# A minibinder for the acidic face of a translation initiation inhibitor

The target is a protein annotated as a translation initiation inhibitor, and the sequence used here may be just one domain of it.

Target sequence: MPDYRNDPTLPAPAFPGSHLVLDDDYVFASGLTAADIQGGETVIGDVSEETRWIMRQLQRLLEAADCRLDDVVRVDVHLVDLDEISDMDAAYAEFFTKDHYPARTCTESSKLYGDSRVEITLVARRSA

The site is rich in acidic side chains. It includes a helix-and-loop stretch from Glu41 to Asp46, a neighbouring helix carrying Glu49, Arg52 and Trp53, and a patch formed by Asp81, Asp83, Glu84 and Asp87. The binder is a helical miniprotein of 91 residues.

Starting design: MEAHLARLRPEERPLVVFLMRALNGIAYVMKKAMRRAGAEEPLAEISRIMRELFERMDPAEDLEEGLRIMRRSLERLLEAYERFEREYGGR

This is the structural model for those sequences.
Amino acid sequence: MPDYRNDPTLPAPAFPGSHLVLDDDYVFASGLTAADIQGGETVIGDVSEETRWIMRQLQRLLEAADCRLDDVVRVDVHLVDLDEISDMDAAYAEFFTKDHYPARTCTESSKLYGDSRVEITLVARRSA
Amino acid sequence: MEAHLARLRPEERPLVVFLMRALNGIAYVMKKAMRRAGAEEPLAEISRIMRELFERMDPAEDLEEGLRIMRRSLERLLEAYERFEREYGGR
């Protein structure tokens, strides 16, 4: 049976979604923006800091589910300006082991929640 | 930033948030111009300035210290942009 979880340190979702959904094998995280994170309004507009804030929060969510970022197998990134991908990548890479980056798609979106420049979602494989 | 904001009086917080978002926007516009010019070192310089800004703001004790840090960061951004314009703005 899937387990539907919200993190008590984040604002309750203002949308019909859960921060995490777990089944036997995988953890599915909702996409996060800096606007979803307490205090994140200060970094909105700086894609590198938005990325760092989002990745730290996703790491915390995964840890609550007994997973690490090394367990991540899939990432989707949405940017409002693909010209910023190198800045996002440099910040993003800080959170992974080189040679073990997850499968990823990065696309451009015309607008993201709260005027954020980046949104990131992921799937992690649970430990056997 | 979260630690800095927590140390401020509630009425002081909106100014800091506004100024930080303004600095984020200024850096974005500068980097957009630098990308169009293929100016990789100026781009990296703006990124370093902004990272240092966020790092120094978090432990800042009060409004006066935060404003001083933000002022210095703006000065660094403007100096970097002026150098970029001299080298790449071209005539």

Every structure and every effect on binding described here is computed, not measured. All replacements are in the binder, and each mutant is built from and compared with the working design, the best one so far.

## Helices 2 and 3 on the target's surface

The first replacement is F54P, in helix 3, where the binder's Phe54 rests against the target's Val43, Asp46 and Glu49. The mutant scores below the starting design. Proline keeps no steady contact, and although helix 2 picks up some, they apparently cannot offset the lost ring and the likely strain on the helix.

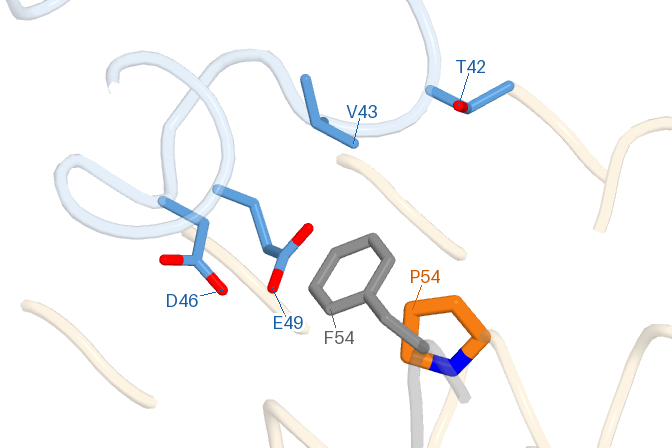
F54P beside the target's Thr42, Val43, Asp46 and Glu49, with the old side chain gray, the new one orange and target residues blue. These views use one predicted model apiece and draw its polar contacts as dashes; a bond that most other predictions lack is treated as absent in the text.

V17N/Y28R/K31N runs along helix 2. Val17 touches the target's Glu41, Tyr28 hydrogen-bonds to its Asp81 and lies against its Glu84 and Arg117, and Lys31 forms a salt bridge with its Asp87. This combination scores far below the starting design. No reliable pose emerges, so the blame cannot be divided.

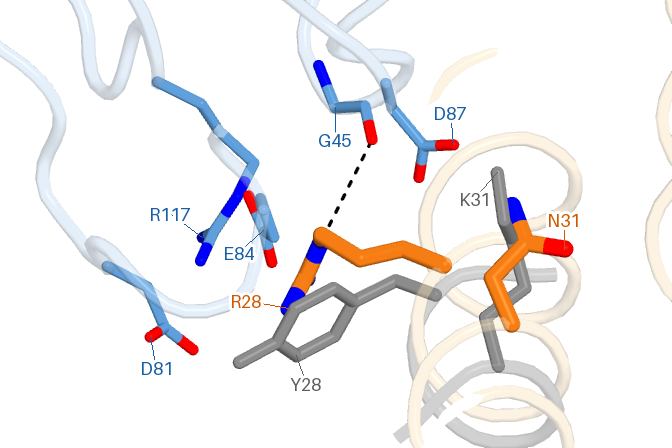
Y28R and K31N with the target's Asp81, Glu84, Asp87 and Arg117.

M1F/V17L/K32Y enlarges side chains that meet the target's Thr42, Glu41 and Asp81 respectively, the last through a salt bridge. It too scores far below, with the binder's placement left uncertain. Added bulk or the lost charge could be responsible.

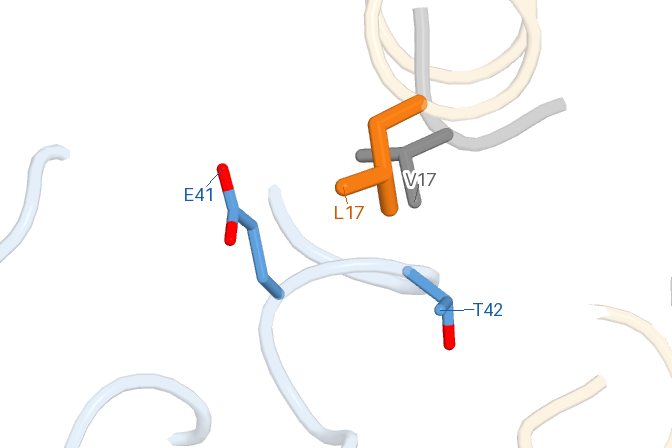
V17L near the target's Glu41 and Thr42.

## Around the acidic patch

In L23I/S47N, Leu23 has no lasting target contact, while Ser47 only grazes the target's Asp87. The mutant scores above the starting design and becomes the working design. Asn47 hydrogen-bonds to that aspartate, Ile23 stays off the target, and the binder's Arg21 now touches the target's Glu41. The longer reach of the amide is a plausible cause, though neither replacement is tested alone.

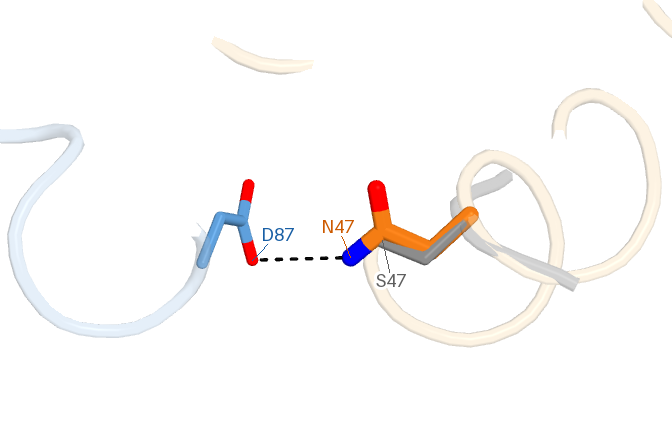
S47N next to the target's Asp87.

Next comes N24L/K32N/R51E. Asn24 hydrogen-bonds to the target's backbone at Thr42 and Ile44, and Lys32 by now only brushes the target's Asp81. Arg51 pairs with the target's Glu94 while lying against its like-charged Arg52. The result scores far below the working design and has no dependable pose. Leucine cannot make the amide's hydrogen bonds, and a more negative binder probably suits this acidic site poorly.

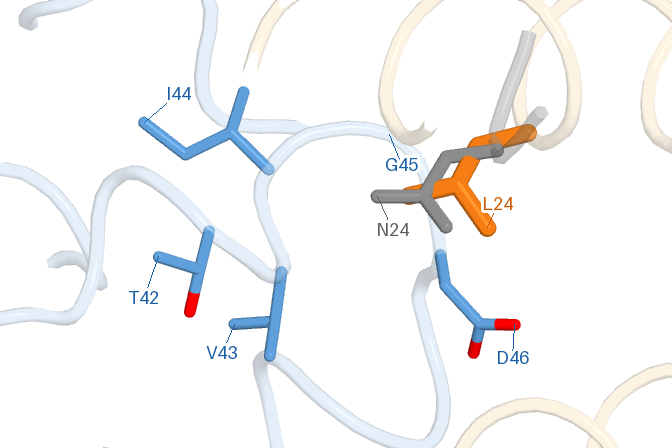
N24L against the target's Thr42 to Asp46 stretch.

Y81F removes a hydroxyl from the binder's Tyr81, in helix 4, which has no steady contact with the target. It scores above the working design and is carried forward. Phe81 stays clear of the target too, so the contacts do not explain the gain.

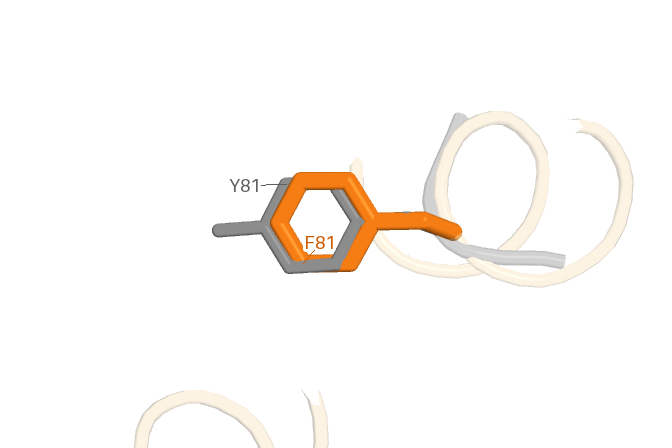
Y81F, with no target residue close enough to draw.

E2D/Y28K/R35L shortens Glu2, which skims the target's Trp53, and replaces Tyr28, now hydrogen-bonded to both Asp81 and Arg117 on the target. It also removes Arg35, which reaches the target's Asp83 backbone, Glu84 and Asp87. The mutant scores far below the working design. No trustworthy pose is found, perhaps because so many links to the patch go at once.

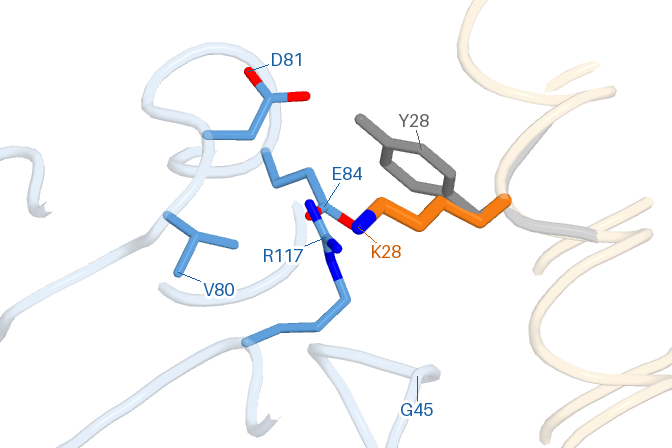
Y28K, laid onto the earlier design's pose, near the target's Asp81, Glu84 and Arg117.

Y28G/R51L/F54P takes away the tyrosine on that patch, the arginine paired with the target's Glu94 and the ring over its Val43. It scores far below the working design. Gly28 and Pro54 hold no steady contacts, Leu51 barely reaches the target, and the binder's Asn47 loses its hydrogen bond. Glycine and proline may also weaken their helices.

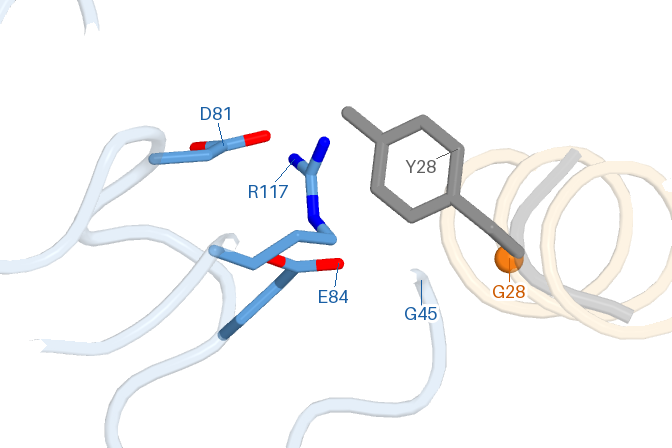
Y28G with the target's Gly45, Asp81, Glu84 and Arg117.

## Along the target's Glu41 to Asp46 stretch

M20F/N24K replaces Met20, which leans on the target's Thr42, and Asn24, which bonds to the backbone there and sits against the target's Gly45 and Asp46. The pair scores far below the working design, without a credible pose. Larger side chains may not fit so close to the backbone, even when one brings a complementary charge.

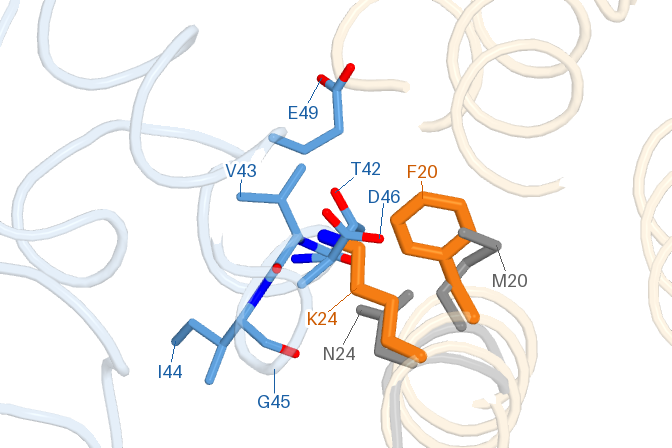
N24K and M20F, laid onto the earlier design's pose, along the target's Thr42 to Asp46 and Glu49.

R21F/N24Q/Y28M changes Asn24 and Tyr28 again, along with Arg21, which lies on the target's Glu41 and Ile44 and forms a salt bridge with its Asp115. This mutant also scores far below, and its pose is unresolved. Glutamine keeps the amide, but either its length or the other replacements could spoil the fit.

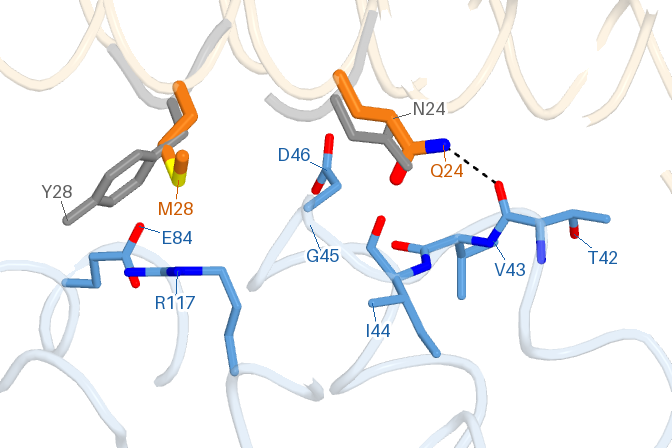
N24Q and Y28M near the target's Thr42 to Asp46, Glu84 and Arg117.

V17L/N47D/R51K swaps in close relatives of residues that meet the target's Glu41, Asp87 and Glu94 respectively. It scores far below the working design. Leu17 adds a contact with the target's Thr42, but Asp47 puts a negative charge beside the target's Asp87, and Lys51 has no steady partner. Repulsion and lost bonds likely outweigh the salt bridges that the binder's Lys32 gains.

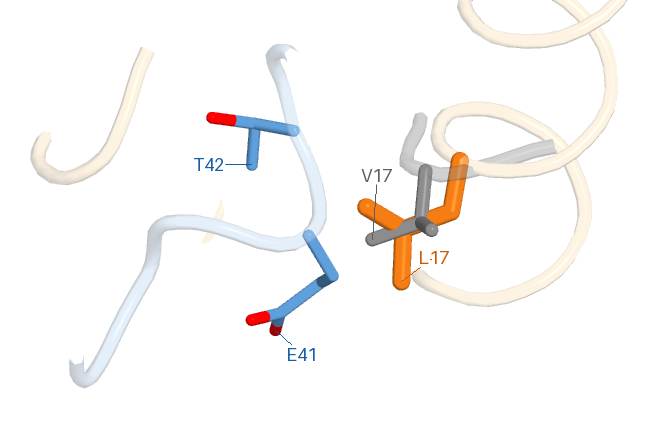
V17L beside the target's Glu41 and Thr42.

## The binder's loop and the flanks of the interface

R9K changes a loop arginine that has no regular contact with the target. The mutant scores about level with the working design and is not kept. Lysine preserves the charge and likewise finds no partner, which fits the lack of effect.

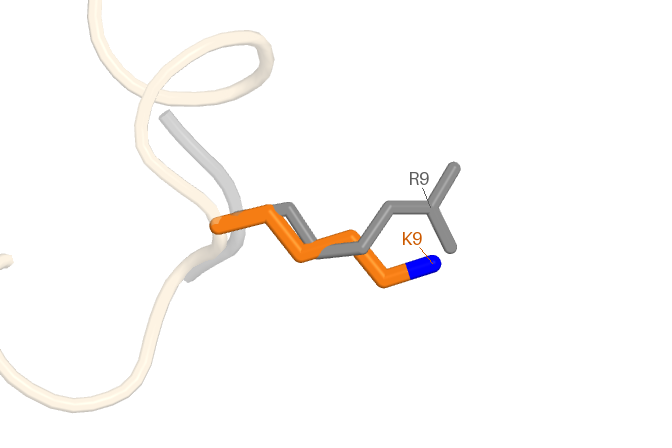
R9K, with no target residue near enough to show.

R21K/R51A replaces the arginines that pair with the target's Asp115 and Glu94. It scores below the working design. Both salt bridges disappear: Lys21 only brushes the target's Glu41 and Ile44, and Ala51 makes no steady contact. Charge alone seems unable to reproduce arginine's contacts at position 21.

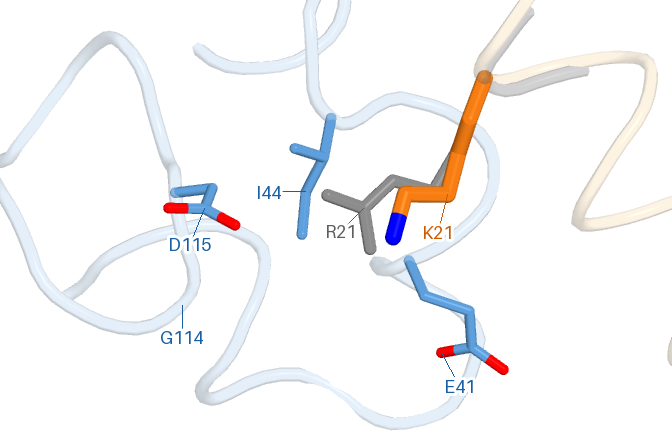
R21K with the target's Glu41, Ile44, Gly114 and Asp115.

F54L trades the ring lying on the target's Val43, Asp46 and Glu49 for a smaller hydrophobic group. On its own, it scores far below the working design. Leucine still touches Val43 and Glu49 but misses Asp46, suggesting that the broad, flat ring matters. The contacts do not explain why this drop exceeds the one proline caused in the starting design.

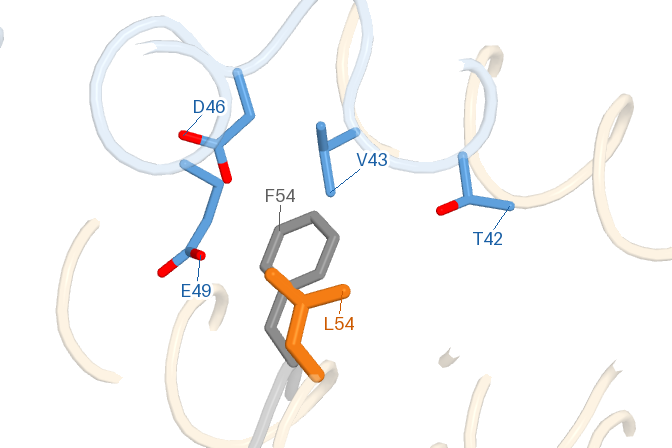
F54L by the target's Thr42, Val43, Asp46 and Glu49.

L53Q/E55R/P59E alters helix 3 at positions with no steady target contact. This mutant scores above the working design and takes its place. The new side chains also stay off the target, while the binder's Met1 gains a contact with the target's Trp53. Removing a proline might steady the helix, but no single replacement can be credited.

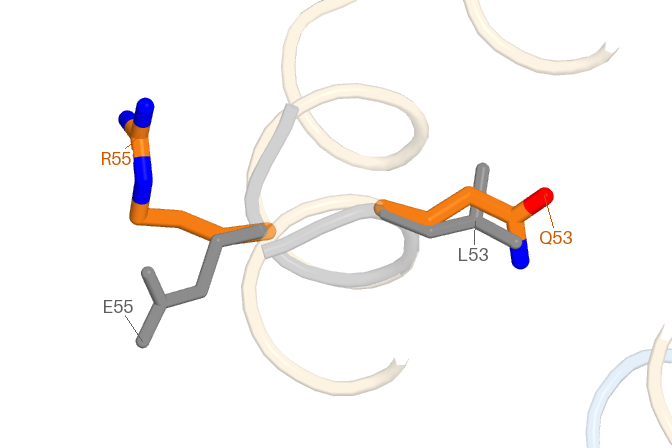
L53Q and E55R, with no target residue within drawing range.

## Helix 2 beside the target's Ile44

V17H/N24P replaces the valine on the target's Glu41 and the asparagine bonded to its Thr42 and Ile44 backbone. It scores far below the working design. His17 keeps the Glu41 contact and Pro24 still touches the target's Gly45 and Asp46, but those hydrogen bonds are gone. Proline may distort helix 2 as well.

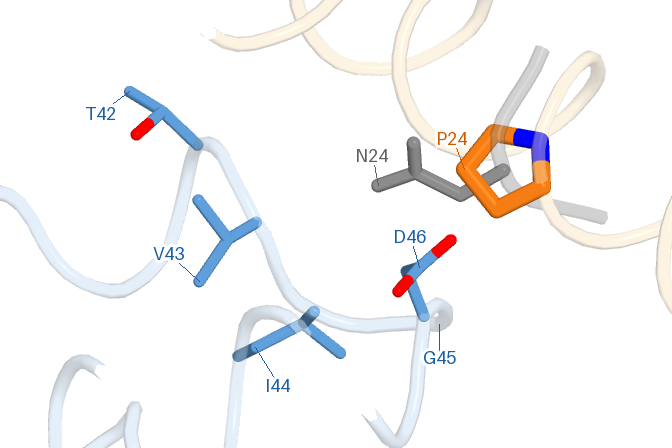
N24P along the target's Thr42 to Asp46.

N24F/F54Y puts a ring in place of that same asparagine and adds a hydroxyl to Phe54, over the target's Val43. The mutant scores far below the working design. Phe24 spreads across the target's Val43 to Asp46 without the backbone bonds, and Tyr54 hydrogen-bonds to the target's Thr42 and Trp53 but leaves its Asp46. The binder's Val17 and Met20 lose their contacts, hinting that the bulk displaces helix 2.

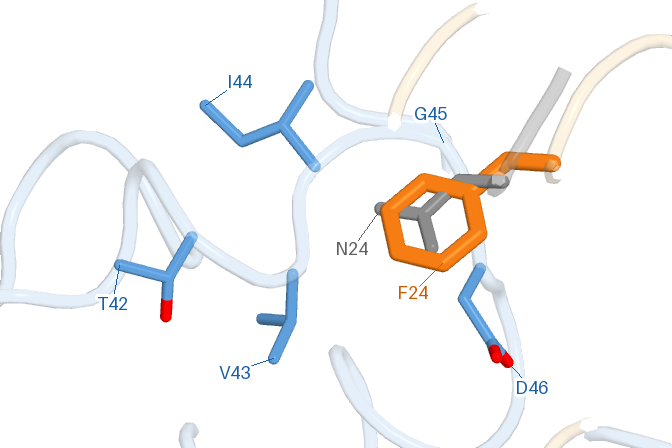
N24F over the target's Thr42 to Asp46.

R21Y replaces the arginine that spans the target's Glu41, Ile44 and Asp115. It scores below the working design. Tyrosine touches only Ile44, and the binder's Met20 and Asn24 both lose their links to the target's Thr42. As with lysine, the salt bridge is missing, so arginine probably helps to seat this part of the helix.

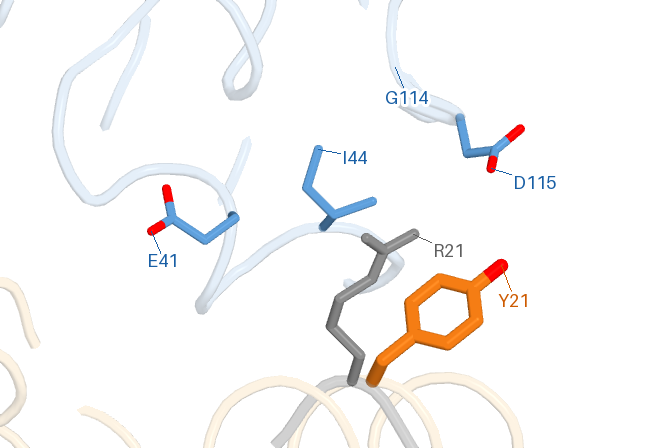
R21Y near the target's Glu41, Ile44, Gly114 and Asp115.

## What this target wants

The best design overall carries L23I/S47N/L53Q/E55R/P59E/Y81F. It scores far above the start, and its predicted interface is confident.

Final design: MEAHLARLRPEERPLVVFLMRAINGIAYVMKKAMRRAGAEEPLAEINRIMREQFRRMDEAEDLEEGLRIMRRSLERLLEAFERFEREYGGR

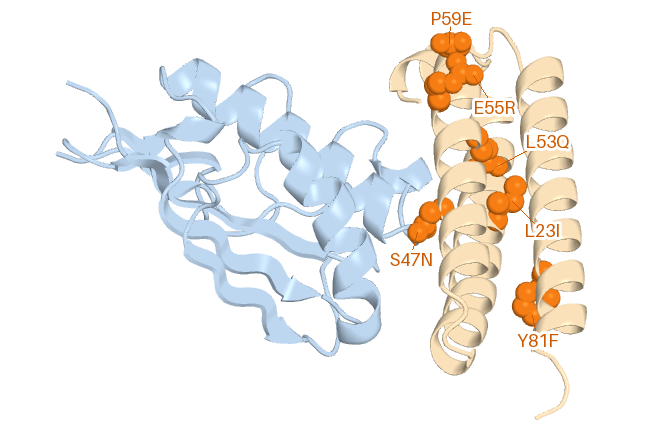
The final complex, with the target pale blue, the binder pale orange and side chains that differ from the start as orange spheres.

The predictions favor a binder that keeps phenylalanine at 54, over the target's Val43, Asp46 and Glu49, and arginine at 21, reaching its Asp115. Single replacements support both. They also favor a compact amide, Asn24, against the target's Thr42 and Ile44 backbone, and the hydrogen-bonding ring of Tyr28 between its Asp81 and Arg117, though these positions change only alongside others.

With the same caveat, the binder's Lys31, Arg35 and Arg51 supply positive charge for the target's Asp87 and Glu94, and its Asn47 offers Asp87 a neutral hydrogen bond. The binder's Met1, Leu5, Val17 and Met20 provide modest hydrophobic cover around the target's Glu41 and Thr42.

The predictions disfavor negative charge facing the acidic patch, extra bulk at position 24, and proline or glycine at contact positions in the helices. Positions off the interface deserve attention too, since apart from Asn47, none of the replacements carried forward steadily touches the target.